The target is a NETI motif-containing protein, or possibly one domain of it. The site combines a helix, several strands and an acidic loop, and the binder is a nanobody (VHH).

Target sequence: MSKKNKGKNQGDKLLKKRFTVGDEETLDQCLDRMKREGYTPIRRTEQPIFRETANGPECIGRQCVLEGKLILSKGEQ

Starting nanobody: QVQLQESGGGLVQPGGSLRLSCAASGFIILYFYMYWVRQAPEKGLEWVSTIEPFEGTTYYKDSVKGRFTVSRDNAKNTLYLQMNSLKPEDAAQYYCARDLLGGRRDEPFAYRGQGTQVTVSS

Predicted complex (target, then binder):
Amino acid sequence: MSKKNKGKNQGDKLLKKRFTVGDEETLDQCLDRMKREGYTPIRRTEQPIFRETANGPECIGRQCVLEGKLILSKGEQ
Amino acid sequence: QVQLQESGGGLVQPGGSLRLSCAASGFIILYFYMYWVRQAPEKGLEWVSTIEPFEGTTYYKDSVKGRFTVSRDNAKNTLYLQMNSLKPEDAAQYYCARDLLGGRRDEPFAYRGQGTQVTVSS
Repeated sequence: MSKKNKGKNQGDKLLKKRFTVGDEETLDQCLDRMKREGYTPIRRTEQPIFRETANGPECIGRQCVLEGKLILSKGEQ
Repeated sequence: QVQLQESGGGLVQPGGSLRLSCAASGFIILYFYMYWVRQAPEKGLEWVSTIEPFEGTTYYKDSVKGRFTVSRDNAKNTLYLQMNSLKPEDAAQYYCARDLLGGRRDEPFAYRGQGTQVTVSS
């Protein structure tokens, strides 16, 4: 049997995916976006944001990042 | 809509115990930093306790460590504060609060309920 490598994107979605809460969205909106993409949140982290200043990089805030786990149908499919 | 409703306050003698409850609706408490804060007359809001999303690591103001325990029941979407060995300085209106965003657009404790009163007197 020949093996074919399809060049088209028909692979599985990522099992885990990071979602960064955007500057123009709330945490609730990001959670809704995760759900619409088929992910359930499993972890939350805050990442520092840096800005270059005359005295070098300074932390100006923190960015919320959510890790999602892909919701899968098991067994019957 | 986000709603928080505190209950369980009351009058207690020094050394007594109370358990506060905070019923949440409109969001899943597992996903948020949840806080207990308190306000005594003529004072500002004072942070008391935090529980982290997911893993649920807890933090306490030094003066309540060992006496207060924050917990949650995710199935009931409810936050709790067990308060033991109560002292007169613990008397305050107690609020539960949810973070708005992880530190960038945060107005501290903007999402909180109407509170529940804890009074400690002999």

Numbering runs sequentially along each chain, without an antibody scheme. On the target, the helix carries L27, D28 and L31, one strand runs from T40 to R44, and the loop spans V21 to T26. Nothing here comes from an assay: structures and effects on binding are all model predictions. Each candidate edits the nanobody and is compared with the template, the best design so far.

## Candidate 1

What does F32W do in CDR1?

Prediction: The modelled interaction is about as strong as before, so the template stays. F32 rests against target L27 and L31. Tryptophan keeps only L27, but the pose shifts and binder L101 also settles against L27, perhaps offsetting the loss.

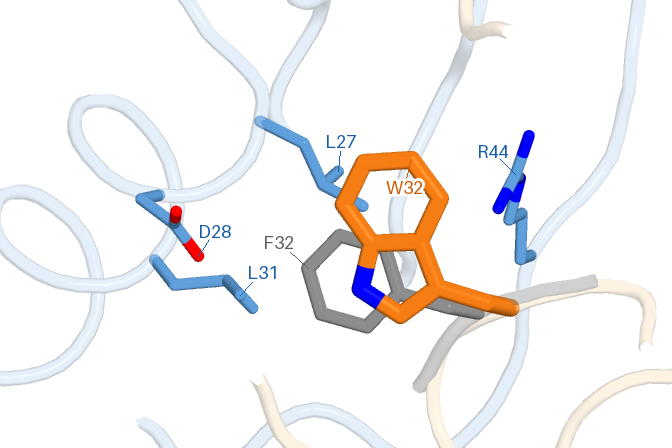
F32W beside target L27, D28, L31 and R44, with the old side chain gray, the new one orange and target residues blue. In every panel, a dashed line is a polar contact in that particular model; only those that persist from model to model count as bonds in the text.

## Candidate 2

How does R98G/L101Y/R105D in CDR3 fare?

Prediction: Predicted affinity is lower. In the template, R98 forms a salt bridge with target D28, L101 grazes target L27, R44 and C64, and R105 has no steady partner. The candidate cannot be placed reliably. Losing the bridge is a plausible cause, though no edit is isolated.

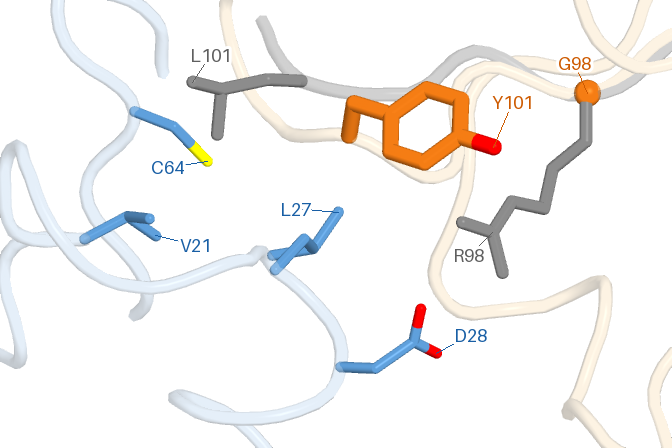
L101Y and R98G laid onto the template's pose, with target V21, L27, D28 and C64.

## Candidate 3

What follows from L100Y in CDR3?

Prediction: Expected binding is essentially unchanged, and the edit is not kept. L100 makes no lasting contact, and tyrosine only brushes target T26 in a shifted pose, so the ring seems to add little.

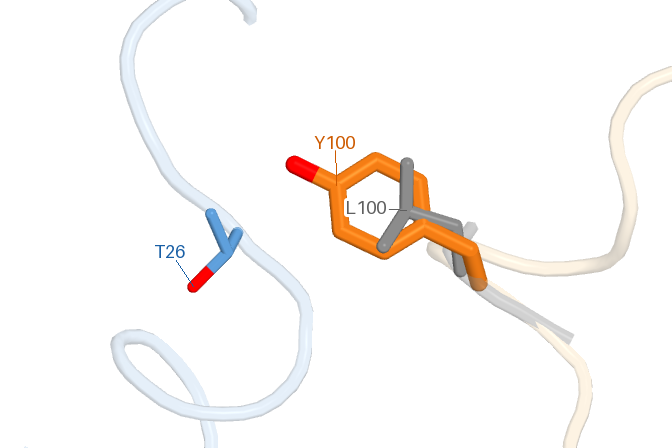
L100Y beside target T26.

## Candidate 4

How does F54M in CDR2 compare?

Prediction: This candidate is predicted to bind worse. F54 lies along target P41, I42, R43 and R44, whereas the methionine version has no dependable pose. Methionine is also hydrophobic, but its flexible chain probably covers this strand less well than a flat ring.

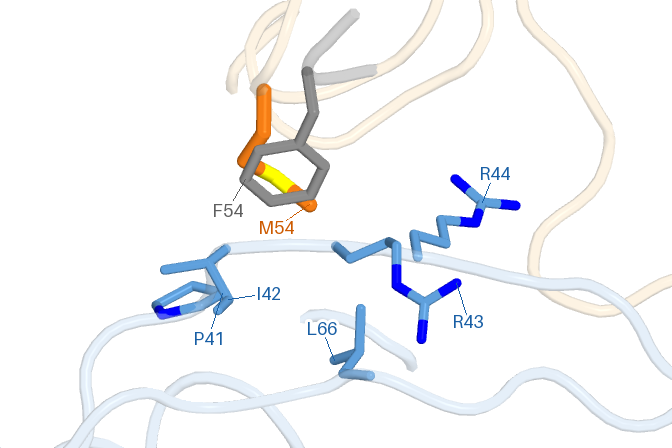
F54M with target P41 to R44 and L66.

## Candidate 5

What is the effect of D99E in CDR3?

Prediction: The modelled interaction gets stronger, and this becomes the template. Glutamate keeps aspartate's salt bridge with target R44 and also packs against target L27. As the pose shifts, binder L100 gains a backbone-to-backbone hydrogen bond with L27, and binder L101 meets target T26. The extra methylene may let the loop sit more snugly while preserving the charge pair.

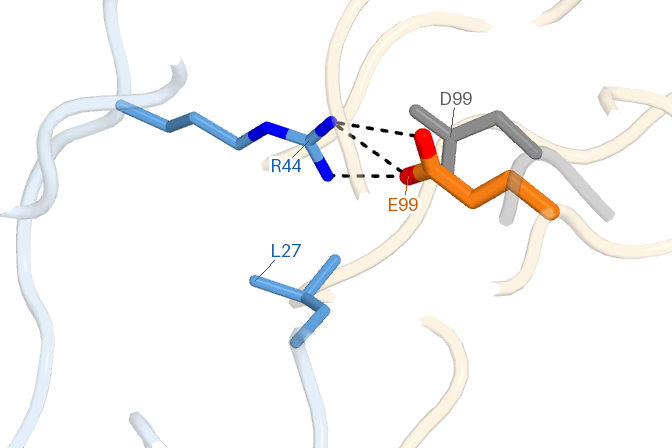
D99E with target L27 and R44.

## Candidate 6

What happens with F54D?

Prediction: Predicted affinity is far lower, and no reliable pose emerges. A short, charged group replaces the ring covering target P41 to R44. Although that stretch includes two arginines, opposite charge apparently cannot replace the packing.

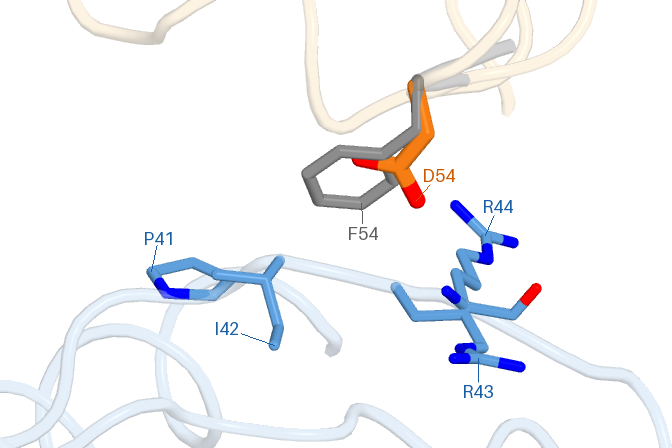
F54D laid onto the template's pose, with target P41 to R44.

## Candidate 7

Where does F32R/Y33M/E99D leave the nanobody?

Prediction: It is expected to be a much weaker binder, and its placement is uncertain. In the template, F32 contacts target L27 and L31, while its CDR1 neighbour Y33 leans on target R44. The edits put a charge beside the leucines, remove both rings and undo D99E. Any of these could contribute.

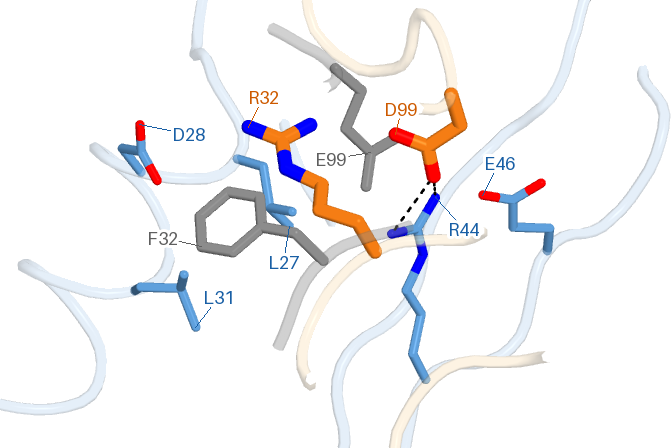
F32R and E99D with target L27, D28, L31, R44 and E46.

## Candidate 8

What comes of F54N/L100M/R105S?

Prediction: The modelled interaction gets much weaker, with no trustworthy pose. In the template, F54 covers the target strand, L100 bonds backbone to backbone with target L27, and R105 hydrogen-bonds to the backbone of target I60. Earlier edits at 54 make the missing ring a likely cause, but the three effects cannot be separated.

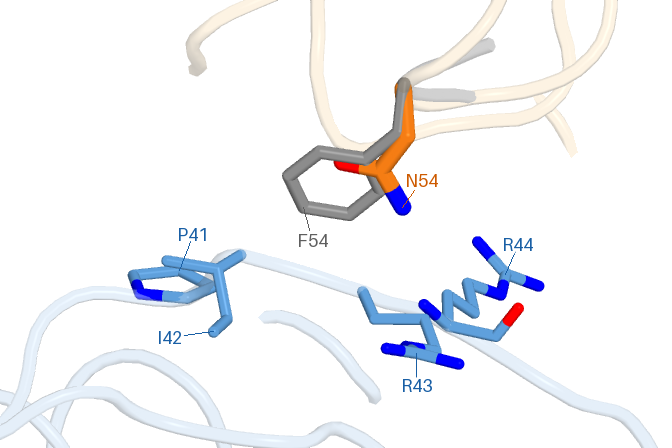
F54N laid onto the template's pose, with target P41 to R44.

## Candidate 9

How does Y31K/L100I/G102K, spanning CDR1 and CDR3, turn out?

Prediction: It is predicted to bind far worse and cannot be positioned with confidence. Template Y31 packs against target L31 and P41 and makes a backbone hydrogen bond to R44. Binder L100 bonds to target L27, and G102 skims target L27, R44 and C64. Two lysines near hydrophobic residues and an arginine may be costly, though no single edit can be blamed.

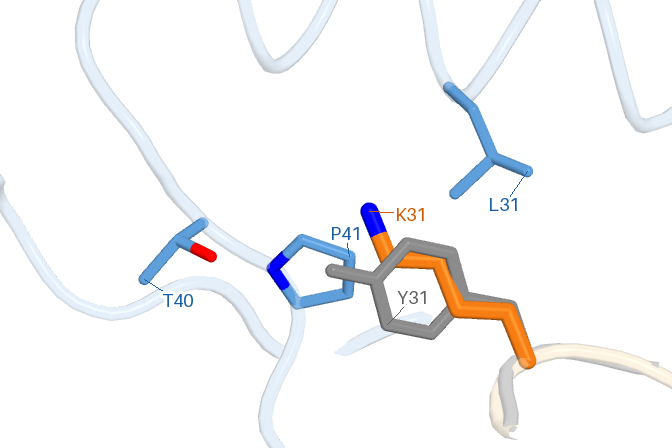
Y31K laid onto the template's pose, with target L31, T40 and P41.

## Candidate 10

What does F54Q do?

Prediction: Predicted affinity is much lower, and the pose is unresolved. Glutamine offers a polar amide where phenylalanine spreads over target P41 to R44. Together with the other replacements here, this suggests a need for a broad nonpolar face.

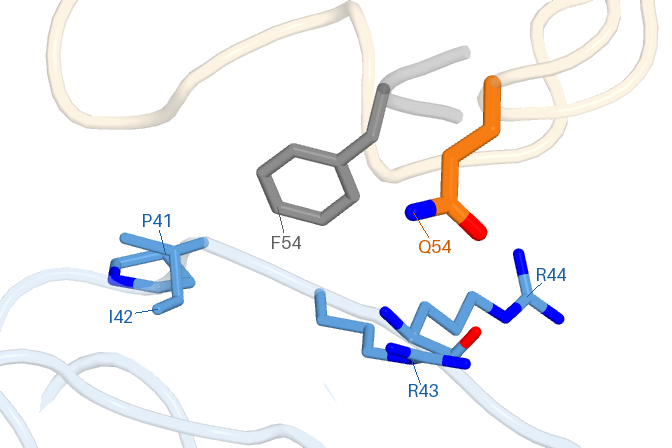
F54Q with target P41 to R44.

## Candidate 11

How does Y31V compare?

Prediction: A weaker binder is expected. Valine retains tyrosine's contacts with target L31 and P41 and the backbone hydrogen bond to R44, so the local contacts do not explain the drop. Elsewhere, binder E99 and L100 lose their hold on target L27, suggesting that the larger residue helps seat CDR3 indirectly.

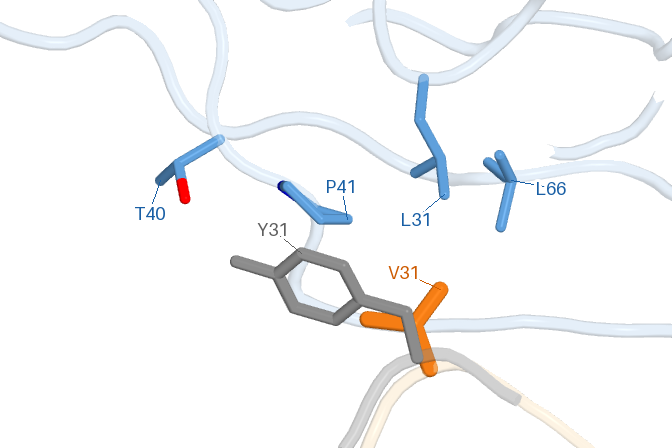
Y31V with target L31, T40, P41 and L66.

## Candidate 12

What follows from E99W?

Prediction: The modelled interaction gets far weaker, leaving no convincing pose. E99 pairs with target R44 and rests on target L27. Tryptophan cannot form the salt bridge that both acidic residues make, and its bulk may crowd the site.

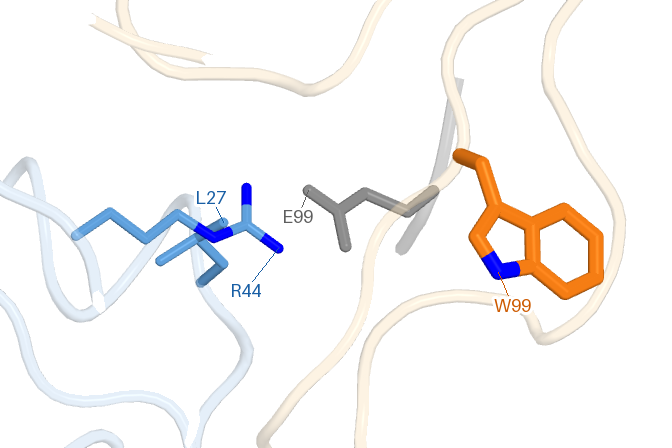
E99W with target L27 and R44.

## Candidate 13

What is the effect of F32A?

Prediction: The nanobody is predicted to bind much worse, and its position is unclear. Alanine's methyl group probably cannot fill the space F32 occupies against target L27 and L31. That fits the earlier tolerance of tryptophan, another large aromatic residue.

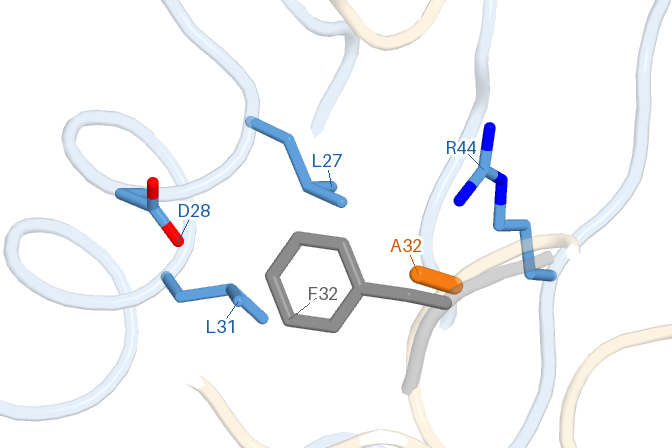
F32A with target L27, D28, L31 and R44.

## Candidate 14

How does L100N/R105S/D106R in CDR3 fare?

Prediction: Predicted affinity is higher, and all three edits enter the template. Where D106 has no steady partner, R106 forms a salt bridge with target E46 and a hydrogen bond to the backbone of target R62. S105 gives up the bond to target I60, and N100 only grazes target D28.

The pose shifts, passing the backbone bond with target L27 from binder position 100 to L101. Packing of E99 against L27 and of L101 against target T26 is lost. The new charge pair plausibly outweighs these losses, but D106R is not tested alone.

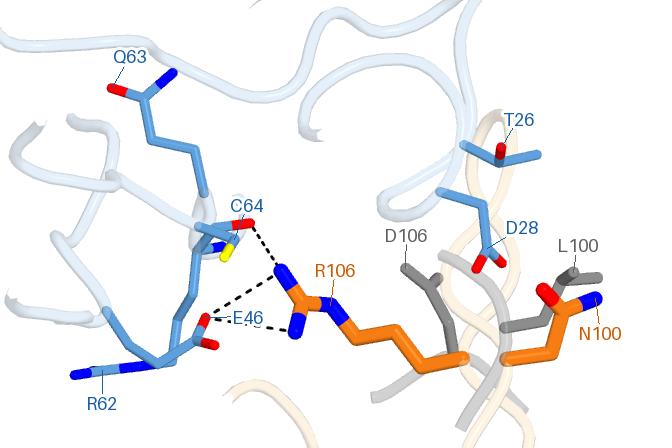
D106R and L100N with target T26, D28, E46 and R62 to C64.

## Candidate 15

What happens with G102Y in CDR3?

Prediction: This candidate is expected to be a stronger binder and becomes the template. Glycine only brushes target E25 and T26, while tyrosine lies against E24, E25 and T26. Binder R104 also gains contact with target I49. The ring probably helps by covering loop surface that glycine leaves exposed.

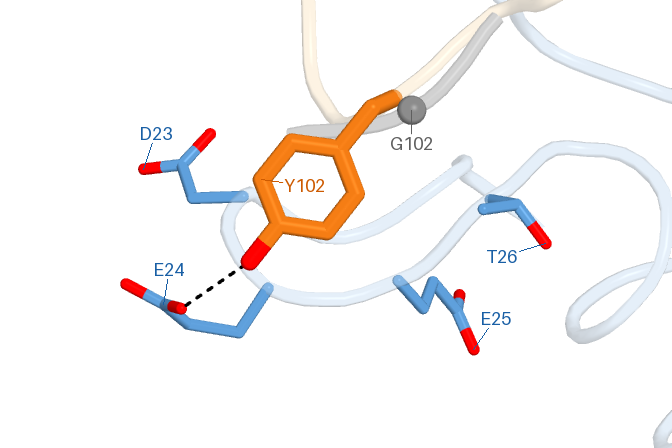
G102Y with target D23 to T26.

## Candidate 16

What does G103H in CDR3 do?

Prediction: Predicted affinity is far lower, so glycine stays. G103 makes a backbone-to-backbone hydrogen bond with target E25, whereas histidine finds no stable contact. Binder L101 also loses its bond and packing with target L27, and F32 loses contact with target D28. Glycine may permit a close approach or backbone shape that histidine disrupts.

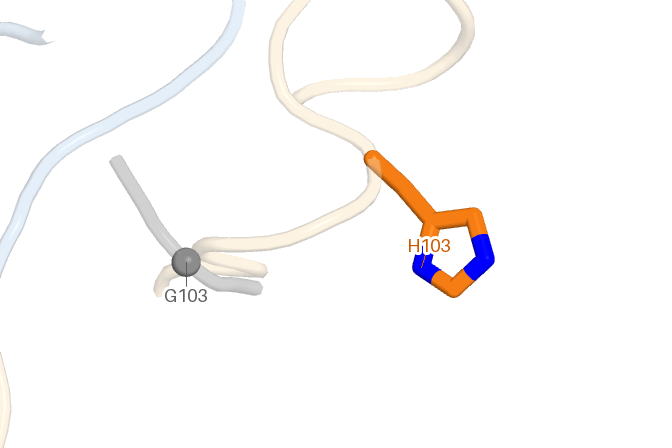
G103H with the template laid onto the new pose, and no target residue near enough to draw.

## What the predictions favor

The best design is candidate 15, which carries D99E/L100N/G102Y/R105S/D106R. It is predicted to bind far better than the start, with a confidently modelled interface.

Final nanobody: QVQLQESGGGLVQPGGSLRLSCAASGFIILYFYMYWVRQAPEKGLEWVSTIEPFEGTTYYKDSVKGRFTVSRDNAKNTLYLQMNSLKPEDAAQYYCARENLYGRSREPFAYRGQGTQVTVSS

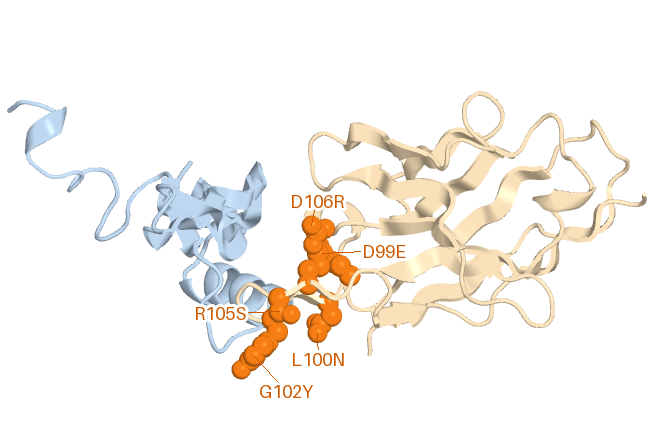
The whole final complex, with the target pale blue, the binder pale orange and side chains that differ from the start as orange spheres.

The predictions favor aromatic side chains over the target's helix and strand: binder Y31 on L31 and P41, F32 on L27, D28 and L31, and F54 along P41 to R44. Binder Y33 and P53 add packing against target R44, and Y102 extends aromatic coverage to the acidic loop.

They also favor matched charges, notably glutamate over aspartate at binder position 99, facing target R44. Binder R98, R104 and R106 pair with target D28, D23 and E46 respectively, although their separate contributions are untested. Backbone bonds from binder L101 and G103 to target L27 and E25 complete the modelled interface.

The changes to avoid, by these predictions, are replacing the rings at 31, 32 or 54 with smaller, flexible or polar side chains, trading the acid at 99 for a bulky neutral residue, and adding bulk at G103.